# Editing an antibody Fv against an Amycolatopsis anti-sigma factor

The target is an anti-sigma factor from Amycolatopsis, or possibly one domain of it.

Target sequence: MVRTLTHGVVSRAEFGLDAISDAKMAVDEACSQLVQPAALGAVLLCVFHEVPEGIAVSISTRTTTPFLPSETTFGWHVLTTLAGSVAARCEPIPGEMGGTTTIDLVLAPGTSDG

Starting Fv, numbered sequentially along each chain: VH: EVQLVESGGGLVQPGGSLRLSCATSGYTIDDYAIHWMRQAPGKGLEWVAGINPYYDETSHNQRFMDRFTISVDKSTSTAYMQMNSLRAEDTAVYYCARFDYDEDEKIVVGLGVWGQGTLVTVSS VL: DIQMTQSPSSLSASVGDRVTITCRASQDVNKFLNWYQQKPGKAPKLLIYYASNLQSGVPSRFSGSGSGTDYTLTISSLQPEDFATYYCQQYGGLPLTFGQGTKVEIK

Predicted starting complex, target first:
Amino acid sequence: MVRTLTHGVVSRAEFGLDAISDAKMAVDEACSQLVQPAALGAVLLCVFHEVPEGIAVSISTRTTTPFLPSETTFGWHVLTTLAGSVAARCEPIPGEMGGTTTIDLVLAPGTSDG
Amino acid sequence: EVQLVESGGGLVQPGGSLRLSCATSGYTIDDYAIHWMRQAPGKGLEWVAGINPYYDETSHNQRFMDRFTISVDKSTSTAYMQMNSLRAEDTAVYYCARFDYDEDEKIVVGLGVWGQGTLVTVSS
Amino acid sequence: DIQMTQSPSSLSASVGDRVTITCRASQDVNKFLNWYQQKPGKAPKLLIYYASNLQSGVPSRFSGSGSGTDYTLTISSLQPEDFATYYCQQYGGLPLTFGQGTKVEIK
Repeated sequence: MVRTLTHGVVSRAEFGLDAISDAKMAVDEACSQLVQPAALGAVLLCVFHEVPEGIAVSISTRTTTPFLPSETTFGWHVLTTLAGSVAARCEPIPGEMGGTTTIDLVLAPGTSDG
Repeated sequence: EVQLVESGGGLVQPGGSLRLSCATSGYTIDDYAIHWMRQAPGKGLEWVAGINPYYDETSHNQRFMDRFTISVDKSTSTAYMQMNSLRAEDTAVYYCARFDYDEDEKIVVGLGVWGQGTLVTVSS
Repeated sequence: DIQMTQSPSSLSASVGDRVTITCRASQDVNKFLNWYQQKPGKAPKLLIYYASNLQSGVPSRFSGSGSGTDYTLTISSLQPEDFATYYCQQYGGLPLTFGQGTKVEIK
């Protein structure tokens, strides 16, 4: 479902075919990074909005302990290769040992004149 | 001022039980997790268990195989650790600590405020 | 379990010396790492949280750095009150785990 929604959003923003493929893969990888650390019963929240550089996506979940994706892994490299920018943050939740981890992506429509 | 004060330590025989208390003040106990650590004489620190008091969710170091359980009485702002089937190697100073966060920087701090500890001696 | 290994286990230093203590985690702890000071008969005192943030009331001669698996506590100019045992501790995974400690002694 997230893959199909991503396709629709970036297609309406007139991304090129390669950029659409890259966007879907980047969102898939970001979601994958958050599945394992997510607390039992937590949901993944994806928020899309327009920015001058393209489409910004925030993917977030609650975690059992404080969590940030490791920037030295292959998965993080995939994100930085496919997205225009990638950042992560972990915000505390009162009373909890964990927090909310958010991966922020900026998806660019492409640099091709074609 | 945030304070945590442990009590209930003492001398107990092997196989016995003991209940430790962690009295909290200066904050609302529901807003922060409480953790228990221990330190055997001349040794390092070891995490025992933690509790999220809002949801009554607990986490335990499996090393202790459910011998130690923790709880919170919100009406008295006190956390408890029930220790059962005590062994000589459980002799230690036991600390409670609050799991903190930095609201201004939005950072999870961890074990920020500690009590002074209470000694448990398990000896025949 | 995430194992935390401190180096050295002990060191001797003089007042005014620069002291460096290292802590290596068995896996990435994502800067969820604290440093504590403990004096005999006292509870641990938080010095540094989230690898590099100085706790309120802690002198600026203390600093922390590192990422991934490798972390460092530095005391830029050792003072008489700094002779103590220092512990690193990770909170990026359960169980919470501590290093074995580094005792800083008068030379």

All structures and binding effects here are computed rather than measured, so they may be mistaken.

## CDR-H1

Problem: What does VH A33→V do in the starting design, which has no reliably modelled pose and so no contacts to assign to the alanine?

Solution: The edit is predicted to be damaging, and the starting design remains the incumbent, the best so far. The pose is still uncertain, so contacts cannot explain why.

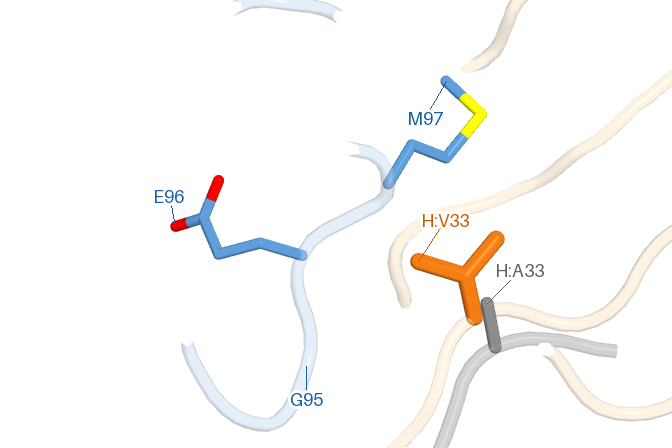
VH A33→V with target G95, E96 and M97, showing the old side chain in gray, the new one in orange and the target in blue. Only one of the repeated predictions is pictured each time, with dashes for its possible hydrogen bonds; the description keeps to bonds found in a majority of the models.

Problem: How does an acid fare at the same position, as VH A33→D?

Solution: Aspartate is predicted to be tolerated, but brings neither a gain nor a dependable pose. Alanine stays.

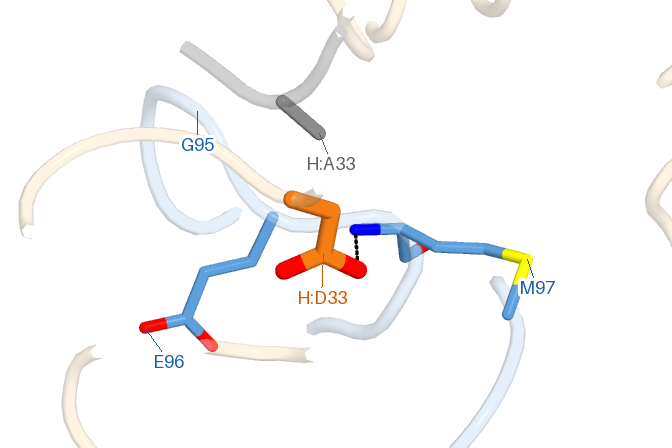
VH A33→D with target G95, E96 and M97.

## CDR-H3 and its neighbors

Problem: With the starting contacts still unknown, what comes of VH F99→E/Y101→T/K106→N plus VL F32→W?

Solution: The combination is computed to be unfavorable and is dropped. No trustworthy pose emerges, and no single edit can be blamed.

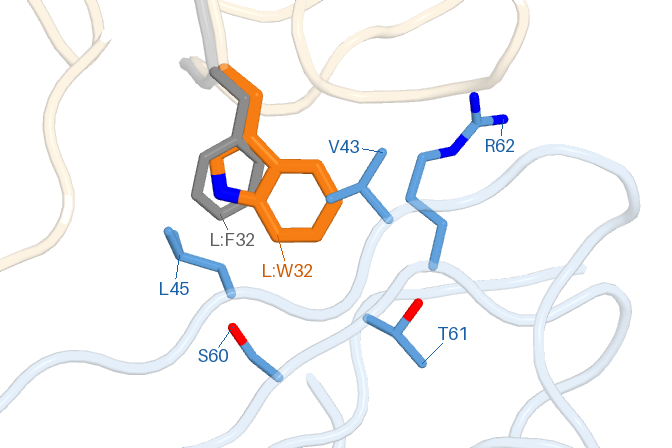
VL F32→W, with the old binder laid onto the new pose, alongside target V43, L45 and S60 to R62.

Problem: What if VH Y101→L alone replaces this tyrosine, whose partners are undefined?

Solution: Leucine is expected to reduce affinity, so tyrosine stays. The placement remains too uncertain to suggest a reason.

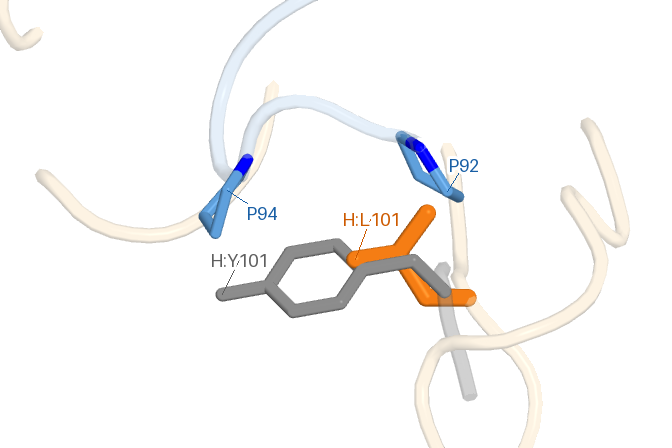
VH Y101→L with target P92 and P94.

Problem: VH V108 also has no assignable partners. What happens with the much larger side chain of VH V108→W?

Solution: This step is predicted to be advantageous and gives a new incumbent, now with a defined pose. The tryptophan lies against target P66, C90, E91, P92, M97 and G98, and hydrogen-bonds to the backbone of target M97 and G98. Its broad ring probably helps settle the Fv by bridging neighboring stretches of the target.

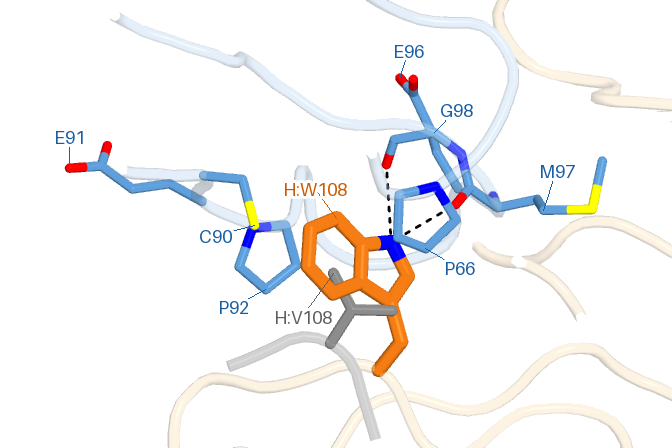
VH V108→W with target P66, C90 to P92 and E96 to G98.

Problem: VH W108 now holds that patch, VH Y101 rests on target P92 and P94, VL L94 meets target T65, and VH T58 has no lasting contact. What follows from VH T58→E/Y101→T/W108→N plus VL L94→I?

Solution: The set is computed to be neutral, and the incumbent stands. VH N108 retains target P66 and the backbone bond to target M97, VH T101 keeps target P94, and VH E58 finds no steady partner. VL I94 adds target M97, while VH Y55 gains target I93 and VL F32 gains target L68. These additions may offset the lost aromatic packing.

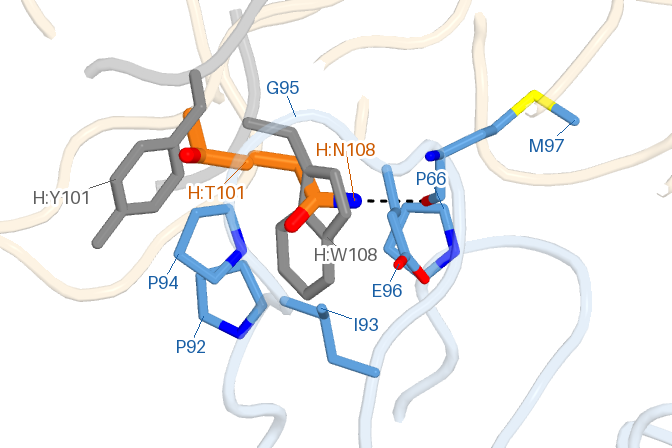
VH W108→N/Y101→T with target P66 and P92 to M97.

Problem: VH I107 grazes target P92, VL Y91 sits on target P66, and target T65 meets VL L94 and, faintly, VL G93. What about VH I107→Y plus VL Y91→V/G93→I/L94→K?

Solution: Affinity is expected to hold steady, so none is kept. VH Y107 presses on target P92, and VL K94 hydrogen-bonds to target T64. VH W108 adds a bond to the backbone of target E96, and VL F32 reaches target L68. VL V91 and I93 only skim the surface, however, and losing the VL Y91 ring may cancel the gains.

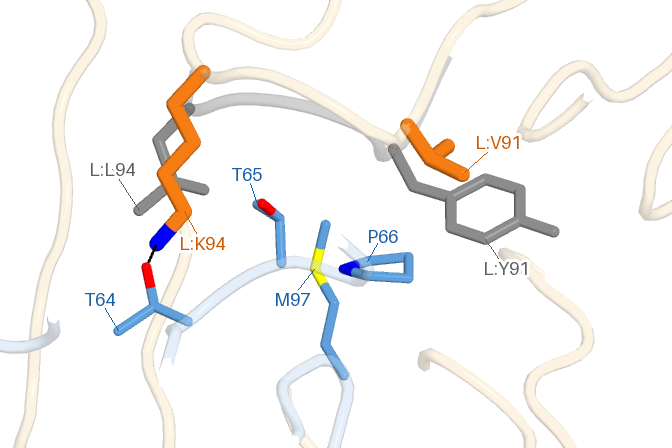
VL L94→K/Y91→V with target T64, T65, P66 and M97.

Problem: VH Y101 leans on target P92 and P94. Does removing its hydroxyl with VH Y101→F matter?

Solution: Phenylalanine is predicted to be tolerated, without displacing the incumbent. It keeps target P92 and loses P94, suggesting that the hydroxyl contributes little.

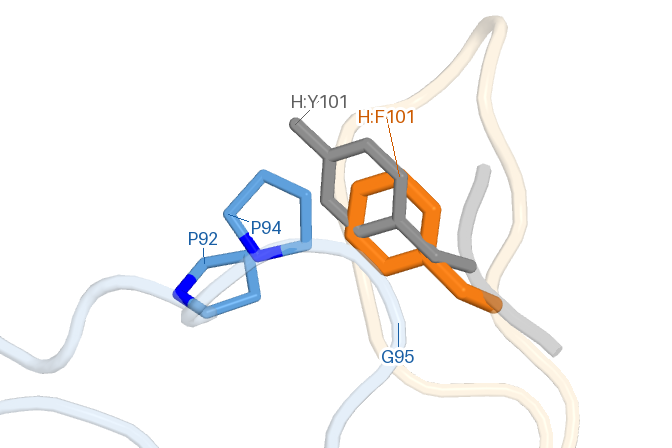
VH Y101→F with target P92, P94 and G95.

## The VL loops and CDR-H2

Problem: VL F32 nestles against target P66, F67 and C90. How does VL F32→D fare?

Solution: Aspartate is expected to reduce affinity sharply and is discarded. The Fv can no longer be placed reliably. A small, charged side chain is probably a poor substitute for a ring on this nonpolar patch.

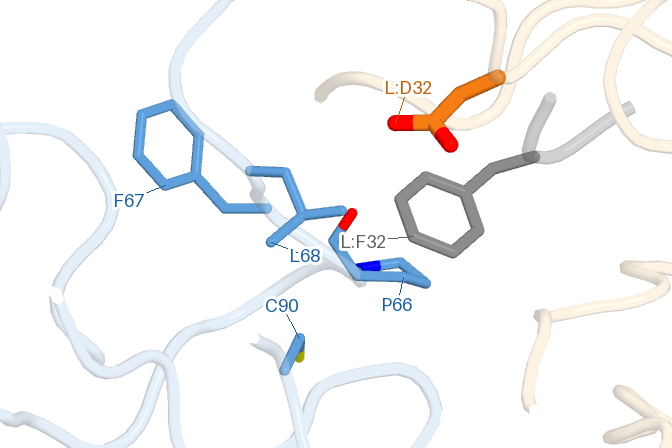
VL F32→D with target P66, F67, L68 and C90.

Problem: VH Y55 lies against target R62 and E96. What does the larger ring of VH Y55→W change?

Solution: Predicted affinity scarcely moves, and tyrosine stays. Tryptophan keeps both partners and adds a hydrogen bond to target E96, perhaps worth little more than the bonds to water it replaces.

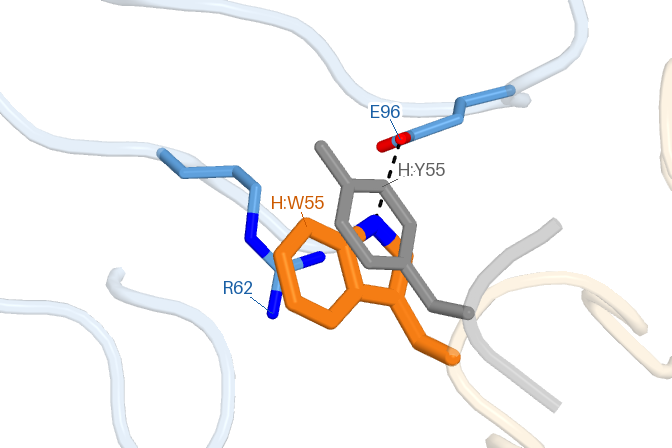
VH Y55→W with target R62 and E96.

Problem: VL L96 contacts target M97. What is the effect of the polar edit VL L96→N?

Solution: It is predicted to be tolerated, though it is not carried forward. Asparagine leaves target M97 and brushes target T65, whose hydrogen bond shifts from the backbone of VL G92 to that of VL Y91. The leucine contact appears dispensable.

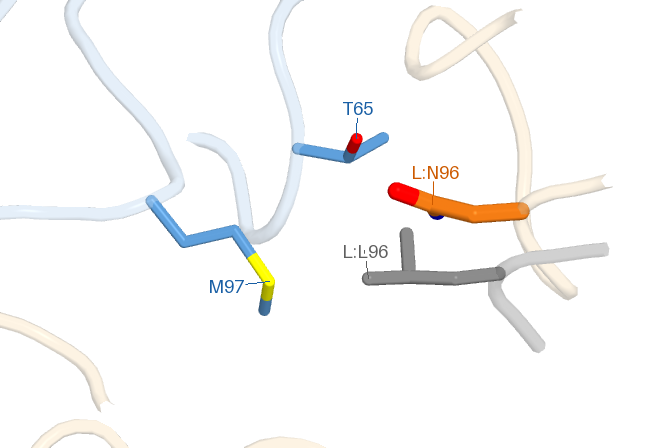
VL L96→N with target T65 and M97.

Problem: What happens when VL F32→Y adds a hydroxyl to the ring facing target P66, F67 and C90?

Solution: The result is computed to be strongly unfavorable, so phenylalanine remains. As with aspartate, the pose becomes unreliable. Aromaticity alone seems insufficient, and the patch may have no room or partner for a polar group.

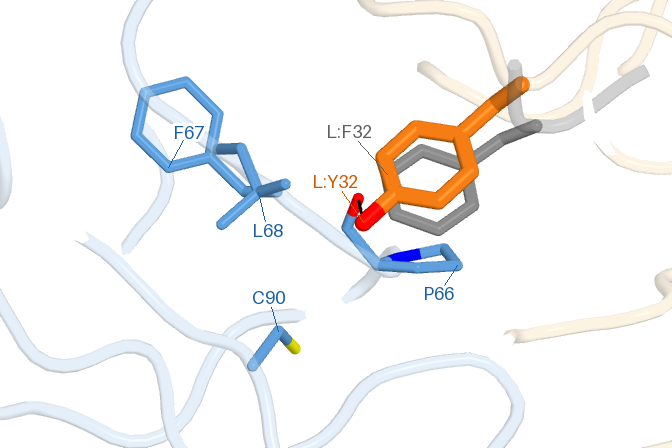
VL F32→Y with target P66, F67, L68 and C90.

Problem: VL G93 makes only glancing contact with target T65. What does the more rigid VL G93→P do?

Solution: Proline is computed to be neutral, leaving the incumbent in place. Its contact with target T65 is just as faint. Elsewhere, the backbone hydrogen bond between VH A33 and target G95 disappears, apparently at little cost.

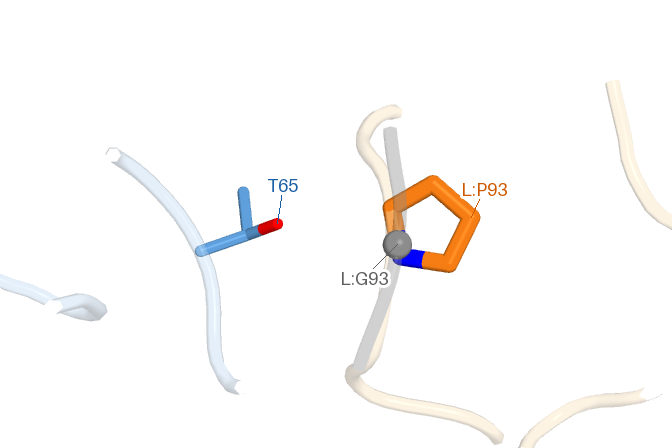
VL G93→P with target T65.

Problem: How does VH Y55→R fare, putting a positive charge where tyrosine meets target R62 and E96?

Solution: Arginine is expected to enhance affinity and joins the incumbent. It touches both residues and forms a salt bridge with target E96, which seems to outweigh repulsion from target R62. Since tryptophan's hydrogen bond brings no gain, charge pairing is the likely difference.

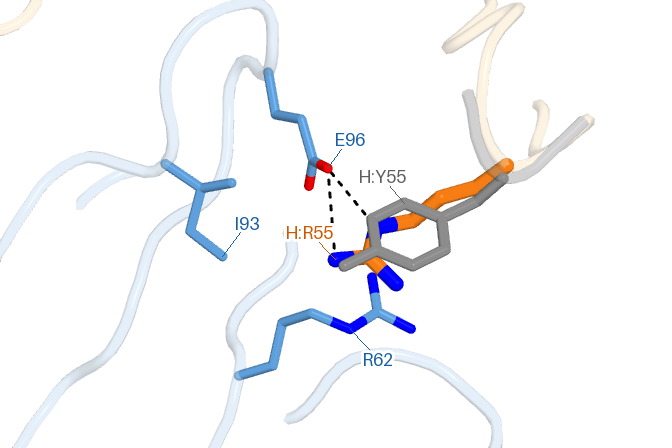
VH Y55→R with target R62, I93 and E96.

## Across the VH and VL loops

Problem: The VH A33 backbone bonds to target G95, VH K106 and I107 graze target P92, and the VL G92 backbone bonds to target T65. What comes of VH A33→G/K106→N/I107→T plus VL G92→M?

Solution: Together they are computed to be favorable, and all are kept. VL M92 preserves the bond to target T65 and adds packing against target F67. VH G33 loses its bond and, like VH N106 and T107, touches the target only lightly. Elsewhere, VH Y101 reaches target G95, VH W108 bonds to the backbone of target E96, and VL D28 bonds to target S70. The methionine packing and new bonds may help, but this step isolates no single edit.

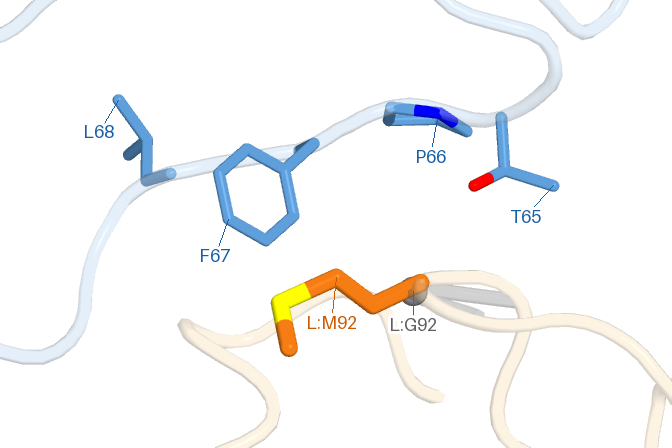
VL G92→M with target T65, P66, F67 and L68.

## The whole interface

The best design carries VH A33→G/Y55→R/K106→N/I107→T/V108→W and VL G92→M. It is computed to be far more favorable than the start, with a confidently modelled interface.

Final sequence: VH: EVQLVESGGGLVQPGGSLRLSCATSGYTIDDYGIHWMRQAPGKGLEWVAGINPYRDETSHNQRFMDRFTISVDKSTSTAYMQMNSLRAEDTAVYYCARFDYDEDENTWVGLGVWGQGTLVTVSS VL: DIQMTQSPSSLSASVGDRVTITCRASQDVNKFLNWYQQKPGKAPKLLIYYASNLQSGVPSRFSGSGSGTDYTLTISSLQPEDFATYYCQQYMGLPLTFGQGTKVEIK

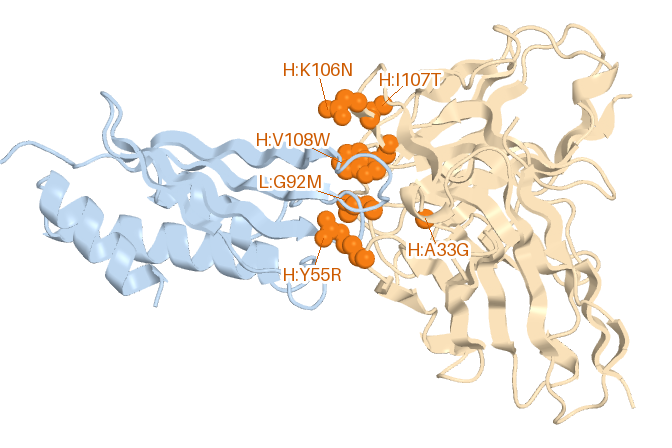
The final complex, with the target in pale blue, the binder in pale orange and side chains that differ from the start as orange spheres.

The predictions favor a binder that lays rings across the target's proline-rich surface. VH W108 spans target P66, P92 and M97, although asparagine is tolerated there alongside other edits. VH Y101 covers target P92 and P94, and phenylalanine serves about as well. VL Y91 also meets target P66, while VH H35, VH F99 and VL L96 surround target M97.

Around the charged residues, the predictions favor complementary charges: VH R55 pairs with target E96, and the unedited VH E57 with target R62. VL 93 and 96 accept the substitutions tried, and an extra hydrogen bond does not by itself ensure a gain.

The clearest thing to avoid is added polarity at VL 32. Beside target P66, L68 and C90, the predictions favor phenylalanine strongly, even over tyrosine.